# Shaping a nanobody against Psb28

The target, photosystem II reaction center protein Psb28 from Guillardia theta: MAVIQFIQGVNEDVIPDVRLTRSRDGSTGTATFRFANPKVLEAQSSVKGNITGMYLIDEEGQLVTRDVNARFVNGKPQGIEAVYIMQSKEDWDRFMRFMERYSEDNGLSFTKANNS

The starting binder, a 126-residue nanobody: EVQLVESGGGLVQPGGSLRLSCAASGFTFDDYAMYWVRQAPGKGLEWVATIFWDDGDKYYVDSVKGRFTISRDNAKKSLYLQMNSLRAEDTAVYYCARSDDNSMTFSNGPIELDYRGQGTLVTVSS

Here is the predicted structure of the unmutated complex.
Amino acid sequence: MAVIQFIQGVNEDVIPDVRLTRSRDGSTGTATFRFANPKVLEAQSSVKGNITGMYLIDEEGQLVTRDVNARFVNGKPQGIEAVYIMQSKEDWDRFMRFMERYSEDNGLSFTKANNS
Amino acid sequence: EVQLVESGGGLVQPGGSLRLSCAASGFTFDDYAMYWVRQAPGKGLEWVATIFWDDGDKYYVDSVKGRFTISRDNAKKSLYLQMNSLRAEDTAVYYCARSDDNSMTFSNGPIELDYRGQGTLVTVSS
């Protein structure tokens, strides 16, 4: 099973959009995760203030990024944007194995890029 | 202007095979990930497969893994889908599509096709 956590041990159930960008030669890539109103930011959540990063967890272990930022509209939290950087083909392949597992568990599919 | 033209659809019995083709023009084909989507009668669009700008990175929806193979020929500006062991549920209009620039999106939202062909009908029926 593949899960995403912002606080270790607490699964984030809100499904993100994940935008993938990859250099032409395949040597670098970026995955930008955008969560709208994630569970970790709910006003009634007792653990919302302890976001330590974004953890992508599957049967092979975990992938981590600390590039995690809250998105605000009118001073209120609206979402989280997290950026995961891939610096090699090996990093890309490992990330894509996570994404396939996560997509299978959560019903995601590749779509073309949306406006953003 | 971007143009994508699908071909190779037809009527086939369950267990049969078809090979779909997509001829691309109006853009630098080698720079883009390409994908196949399909639309069953009365249903929404479903993503089927994606291939990145070379023949190396390929991804499939679970229902077609092991049966379908996506490929591309960058010299011919062409995208292909080899469909084996066809089932009735594979009946759909198949479209090829291009990624935006060098990006792709995973989501559970609706599929939007800004750059797609007219489609080719695949019917799997006894």

The site spanned two target strands, around Asp17 to Arg22 and Ser109 to Thr111, and a helix bearing Trp92, Met96 and Met99. The binder's CDR3 loop paired its backbone with both strands, while CDR2 and the framework covered the helix and target Phe110. Numbering runs sequentially along each chain, without an antibody scheme.

All structures and outcomes were computed, and none was confirmed by experiment.

## The strand pairing and its flanks

In step 1, W53Y+S107T+L113V scored far above the starting design and was carried forward. Binder Thr107 kept the backbone pairing with target Ser109 and added a hydrogen bond to target Asp17. Binder Tyr53 hydrogen-bonded to the target backbone at Arg22, where tryptophan had bonded at Arg24, and position 113 remained peripheral. Binder Tyr35 and Trp47 also settled against target Thr111. No single mutation could be credited.

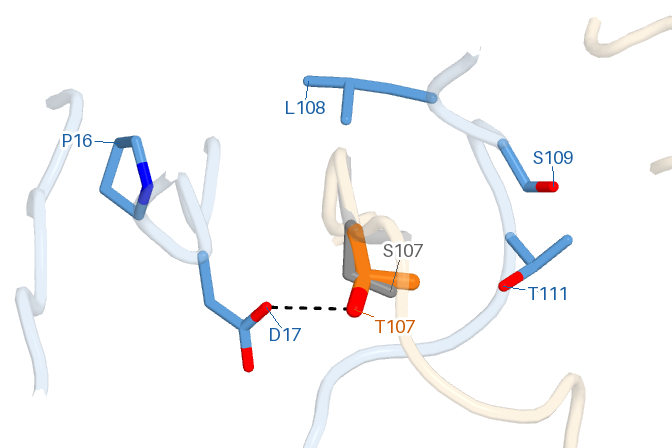
S107T is shown with the old side chain gray, the new one orange, and target residues including Asp17, Ser109 and Thr111 blue. Throughout, dashed lines are the polar contacts of just the one model drawn; the discussion ignores those that don't recur across predictions.

Step 2, Y35D+Y59F+I111N, was predicted to bind far worse and was discarded. Binder Tyr35 and Ile111 had rested against the target around Thr111, and binder Tyr59 had hydrogen-bonded to target Trp92. Phenylalanine lacks the hydroxyl for that bond, and the other replacements offer less packing surface. No reliable pose emerged, so these explanations remained inferences.

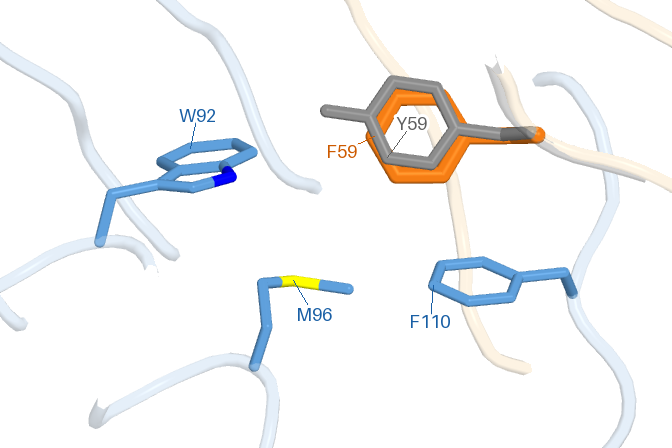
Y59F appears beside target Trp92, Met96 and Phe110, with the old binder laid onto the new pose.

With D30E+T50V+T107M in step 3, the modelled interaction got far weaker. The binder could not be placed with confidence. Its Thr50 had hydrogen-bonded to the backbone of target Phe110 and its Thr107 to target Asp17, whereas its Asp30 only grazed target Arg24. Removing the threonine hydroxyls was a plausible cause.

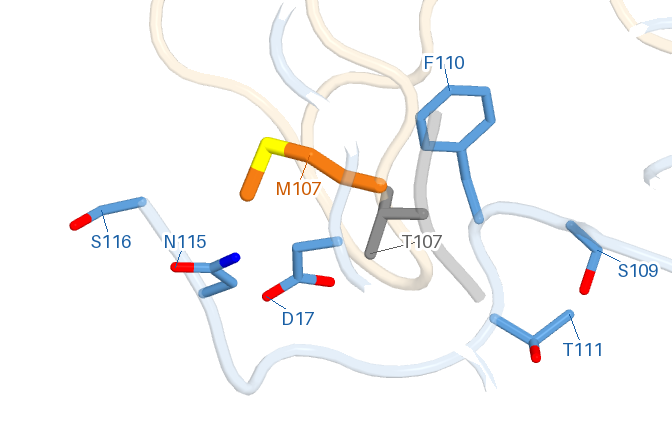
T107M is drawn with target Asp17, Ser109, Phe110 and Thr111.

S103H, in step 4, scored below the best design so far. Like serine, binder His103 hydrogen-bonded to target Arg19, and it added packing and a backbone bond with target Ala113. Elsewhere, binder Asp101 lost a salt bridge to target Arg19, and binder Tyr53 lost its bond to target Arg22. The ring may have disturbed more than it added.

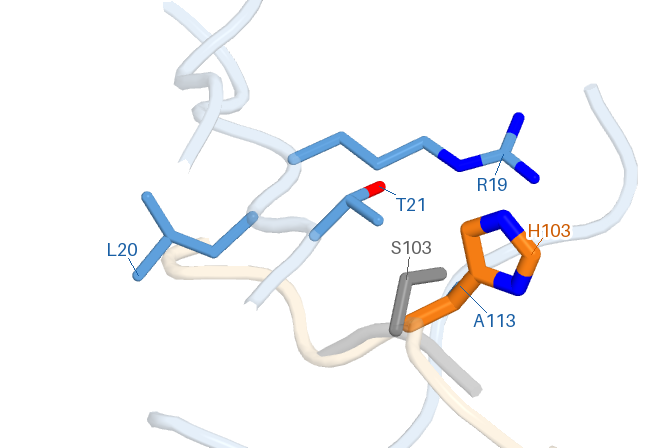
S103H is shown among target Arg19, Leu20, Thr21 and Ala113.

Step 5 made Y53W+G109K+V113L, which was predicted to bind better and replaced the step 1 design. Binder Gly109 had made no lasting contact, but Lys109 lay against target Asp17 and formed a salt bridge. The other mutations restored starting residues, with binder Trp53 still covering target Arg22 and Arg24. The charge pair was an appealing explanation, although it was not isolated.

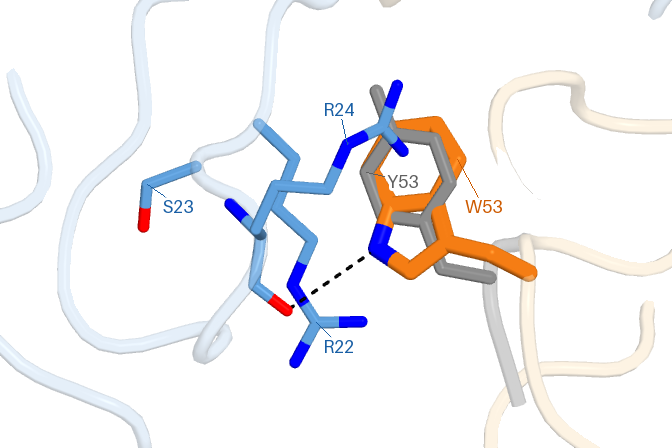
Y53W appears next to target Arg22, Ser23 and Arg24.

M104W+T107Y+N108I, in step 6, was expected to hurt greatly. The complex had no dependable arrangement. Binder Met104 and Thr107 had paired with the backbones of target Leu20 and Ser109, and binder Asn108 had touched target Ile15. Large rings in this closely held segment may have prevented it from lying along the strands.

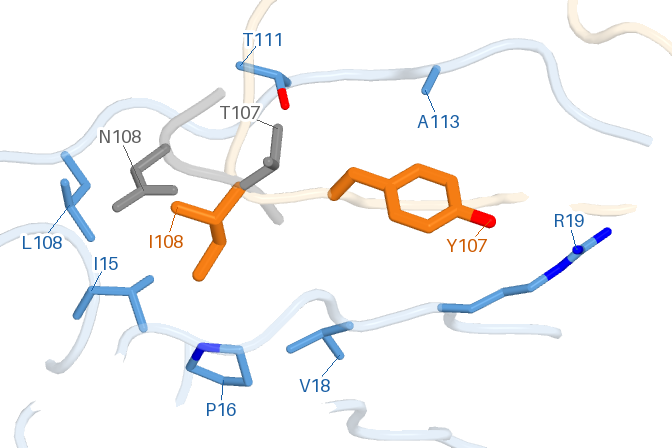
T107Y+N108I is drawn with target residues including Ile15, Val18, Leu108 and Thr111.

## The rim around target Lys112 and Arg24

In step 7, D100Q scored far below the best design so far. Binder Asp100 had lain against target Lys112, whereas glutamine hydrogen-bonded to target Asn114. Binder Tyr35 also lost its packing against Lys112, and binder Asp31 loosened its hold on target Arg24. A short, negative side chain probably suited the neighbouring lysine and helped position the loop.

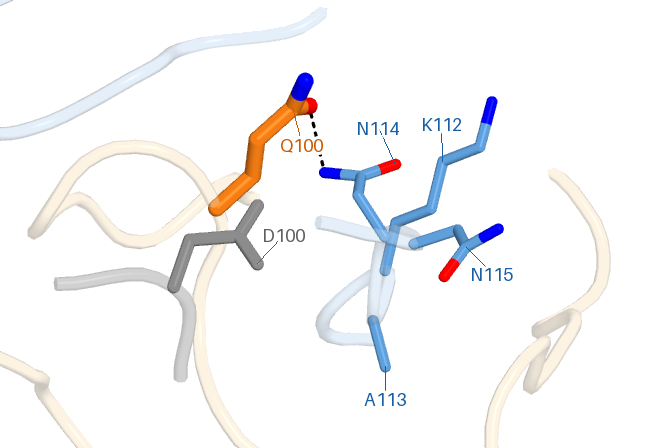
D100Q is shown beside target Lys112, Ala113, Asn114 and Asn115.

The modelled interaction got much weaker with Y35S in step 8. Binder Tyr35 had covered target Thr111 and Lys112 and hydrogen-bonded to the latter's backbone. Serine kept only the Thr111 contact, and binder Trp47 lost its bond to target Phe110. A hydroxyl apparently achieved little here without the ring's reach and surface.

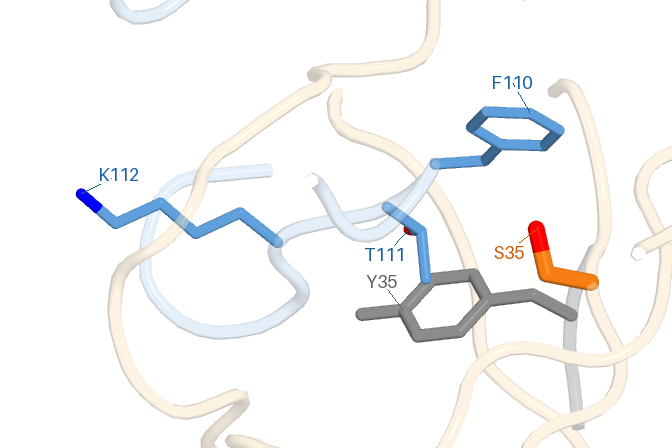
Y35S appears with target Phe110, Thr111 and Lys112.

Step 9, W53Y+T105S+K109G, was predicted to bind slightly worse. Binder Gly109 gave up the salt bridge to target Asp17, while binder Tyr53 regained a bond to the backbone of target Arg22. Binder Ser105 stayed paired with target Thr111 but no longer touched target Arg19. The result fitted a modest contribution from the lysine without proving one.

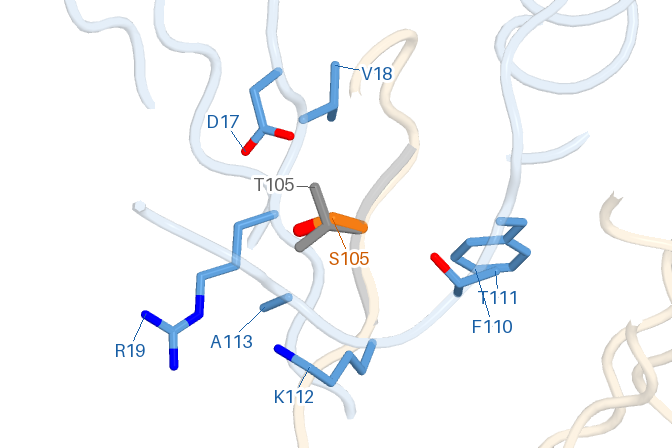
T105S is drawn among target residues including Arg19, Thr111 and Ala113.

D31L+R98E+F106L, in step 10, scored below the best design so far. Binder Glu98 gained a salt bridge to target Lys112, while binder Leu31 lost the one aspartate had made with target Arg24. At binder position 106, leucine kept the backbone bond to target Val18 but no longer reached target Leu20, Met96 or Ser103. An underfilled hydrophobic pocket, the change at Arg24, or both could have outweighed the gain.

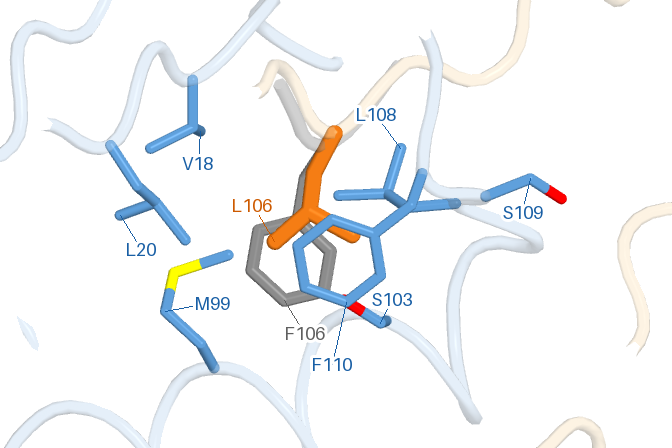
F106L is shown with target residues including Val18, Leu20, Met99 and Phe110.

## The CDR3 segment and the hydrophobic face

Step 11 introduced F52V+W53Y+T107W, which was expected to hurt severely. No trustworthy pose was found. Binder Phe52 had nestled against target Arg22, Trp92 and Phe110, a surface valine would struggle to span. Tryptophan at binder position 107 also put bulk where a small hydroxyl group had met target Asp17. Either could have been responsible.

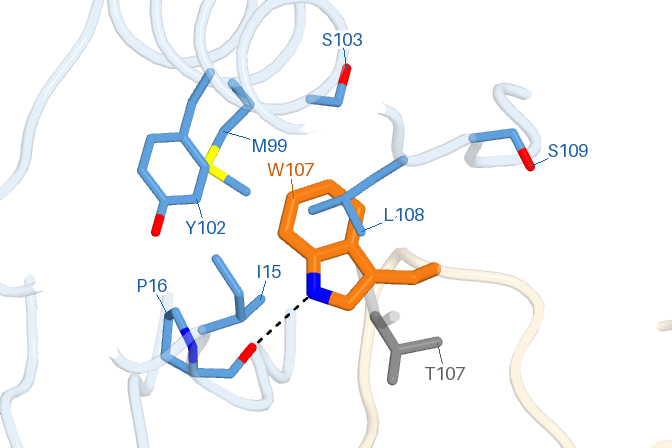
T107W appears with target residues including Ile15, Met99, Tyr102 and Leu108.

T105S alone, in step 12, scored about the same as the best design so far, and threonine was retained. Serine preserved the backbone bond to target Thr111 and the contact with target Ala113, losing the packing against target Arg19. Threonine's methyl group thus seemed dispensable, which pointed to W53Y or K109G as the source of the slight decline in step 9.

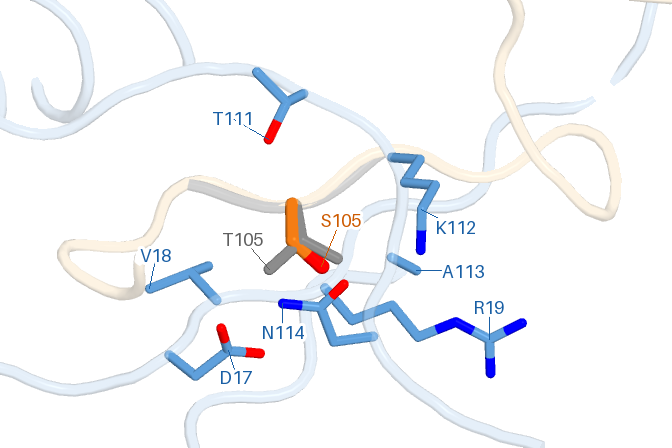
T105S is shown near target Arg19, Thr111, Lys112 and Ala113.

With D100E+N102M+S103W in step 13, the modelled interaction became far weaker. Binder Asp100 had contacted target Lys112, binder Asn102 had paired with target Arg22, and binder Ser103 had hydrogen-bonded to target Arg19. Every replacement was longer, so crowding was possible, but the new pose was too uncertain to show a cause.

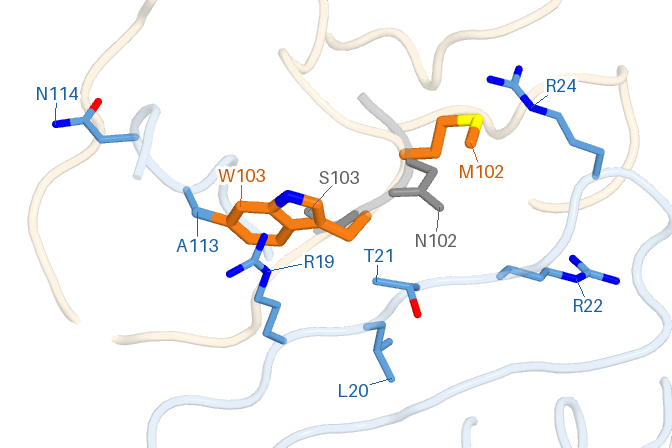
S103W+N102M is drawn with target residues including Arg19, Thr21, Arg22 and Ala113.

Step 14, M104N+T105I+N108L, was predicted to bind much worse. The binder found no well-defined position. Its Met104 had lain against target Phe110 and Thr111, packing that a shorter, polar asparagine would probably reproduce poorly. Its Thr105 and Asn108, beside target Arg19 and Ile15 respectively, became hydrophobic at the same time, so the effects could not be separated.

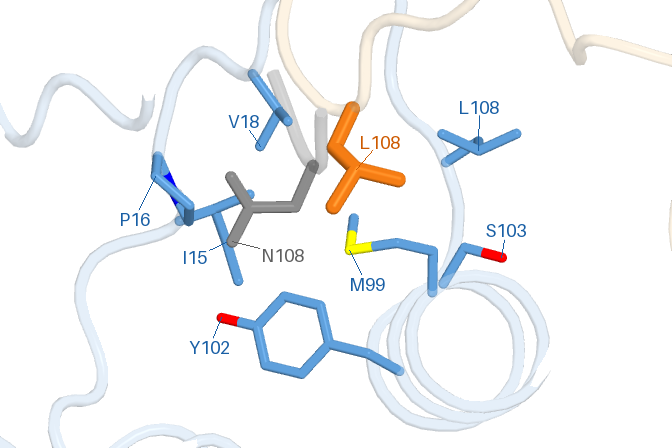
N108L appears with target Ile15, Val18, Tyr102 and Leu108, with the old binder laid onto the new pose.

In step 15, F106W scored above the step 5 design and was carried forward. Binder Trp106 kept the backbone bond to target Val18 and the packing against target Leu20, Met96, Met99, Ser103, Leu108 and Phe110. It now packed against Val18 as well. The larger ring probably filled this mostly hydrophobic pocket more completely, consistent with leucine's poorer reach in step 10.

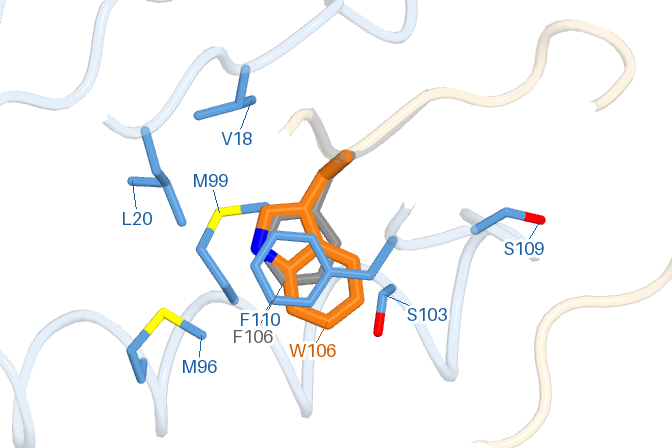
F106W is shown among target Val18, Leu20, Met96, Met99 and Phe110.

D100W+N102Q+S103W, in step 16, scored far below the best design so far. Binder Trp100 contacted target Asn115 in place of Ala113, and binder Trp103 spread over target Arg19, Thr21 and Ala113 without serine's hydrogen bond to Arg19. Binder Gln102 lost the backbone pairing with target Arg22. The added surface apparently failed to compensate for a displaced loop.

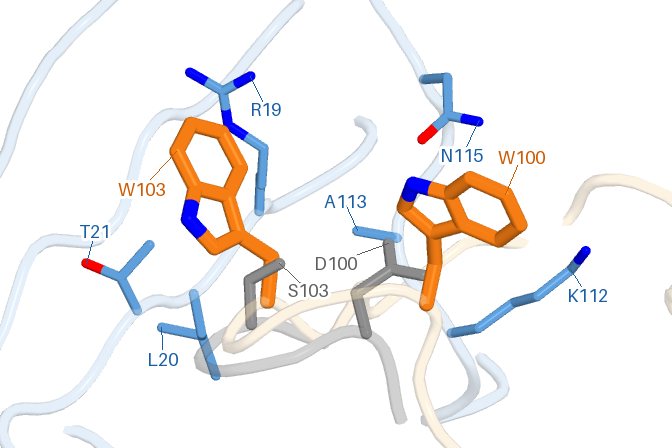
S103W+D100W is drawn with target residues including Arg19, Thr21, Ala113 and Asn115.

Step 17, D101W+M104W+T107S, was predicted to bind worse, though with some doubt, and was not kept. Binder position 101 made no stable contact with either residue. Binder Trp104 added packing along target Leu20 to Arg22, but binder Asn102 lost its backbone pairing and binder Trp106 its packing against target Val18, suggesting a shifted loop. Binder Ser107 still hydrogen-bonded to target Asp17, so that bond did not require threonine.

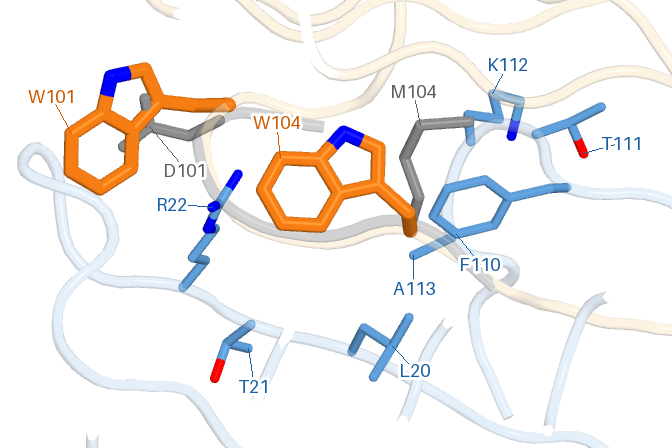
M104W+D101W appears with target residues including Leu20, Thr21, Arg22 and Phe110.

## The whole interface

The best design overall came from step 15. It differed from the start by F106W+S107T+G109K and was predicted to bind far better, with a confidently modelled interface.

Its sequence: EVQLVESGGGLVQPGGSLRLSCAASGFTFDDYAMYWVRQAPGKGLEWVATIFWDDGDKYYVDSVKGRFTISRDNAKKSLYLQMNSLRAEDTAVYYCARSDDNSMTWTNKPIELDYRGQGTLVTVSS

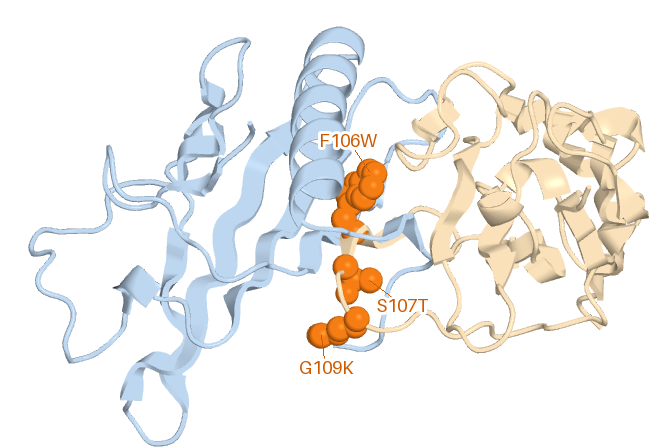
The whole complex is shown with the target pale blue, the binder pale orange, and side chains that differ from the start as orange spheres.

The predictions favored a CDR3 whose backbone paired with both target strands, through binder positions 102, 104 and 106 on one side and 105 and 107 on the other. Position 106 did best with a large aromatic in the pocket between strands and helix, and F106W was the only gain isolated to one mutation. Binder position 107 suited a small hydroxyl side chain near target Asp17, with lysine at binder position 109 a plausible partner for the same acid. Position 105 accepted threonine or serine.

Around that core, single mutations supported keeping binder Tyr35 and Asp100 near target Lys112, and binder Ser103 beside target Arg19. Binder Trp47, Phe52, Tyr59 and Met104 covered the target surface around Trp92 and Phe110, although their individual contributions were untested.

The predictions disfavored shortening binder Tyr35, lengthening its Asp100 or Ser103, and combinations that put bulk at its positions 102 or 107 or replaced its Met104. Extra size was expected to help where it filled the pocket and left the backbone pairing intact.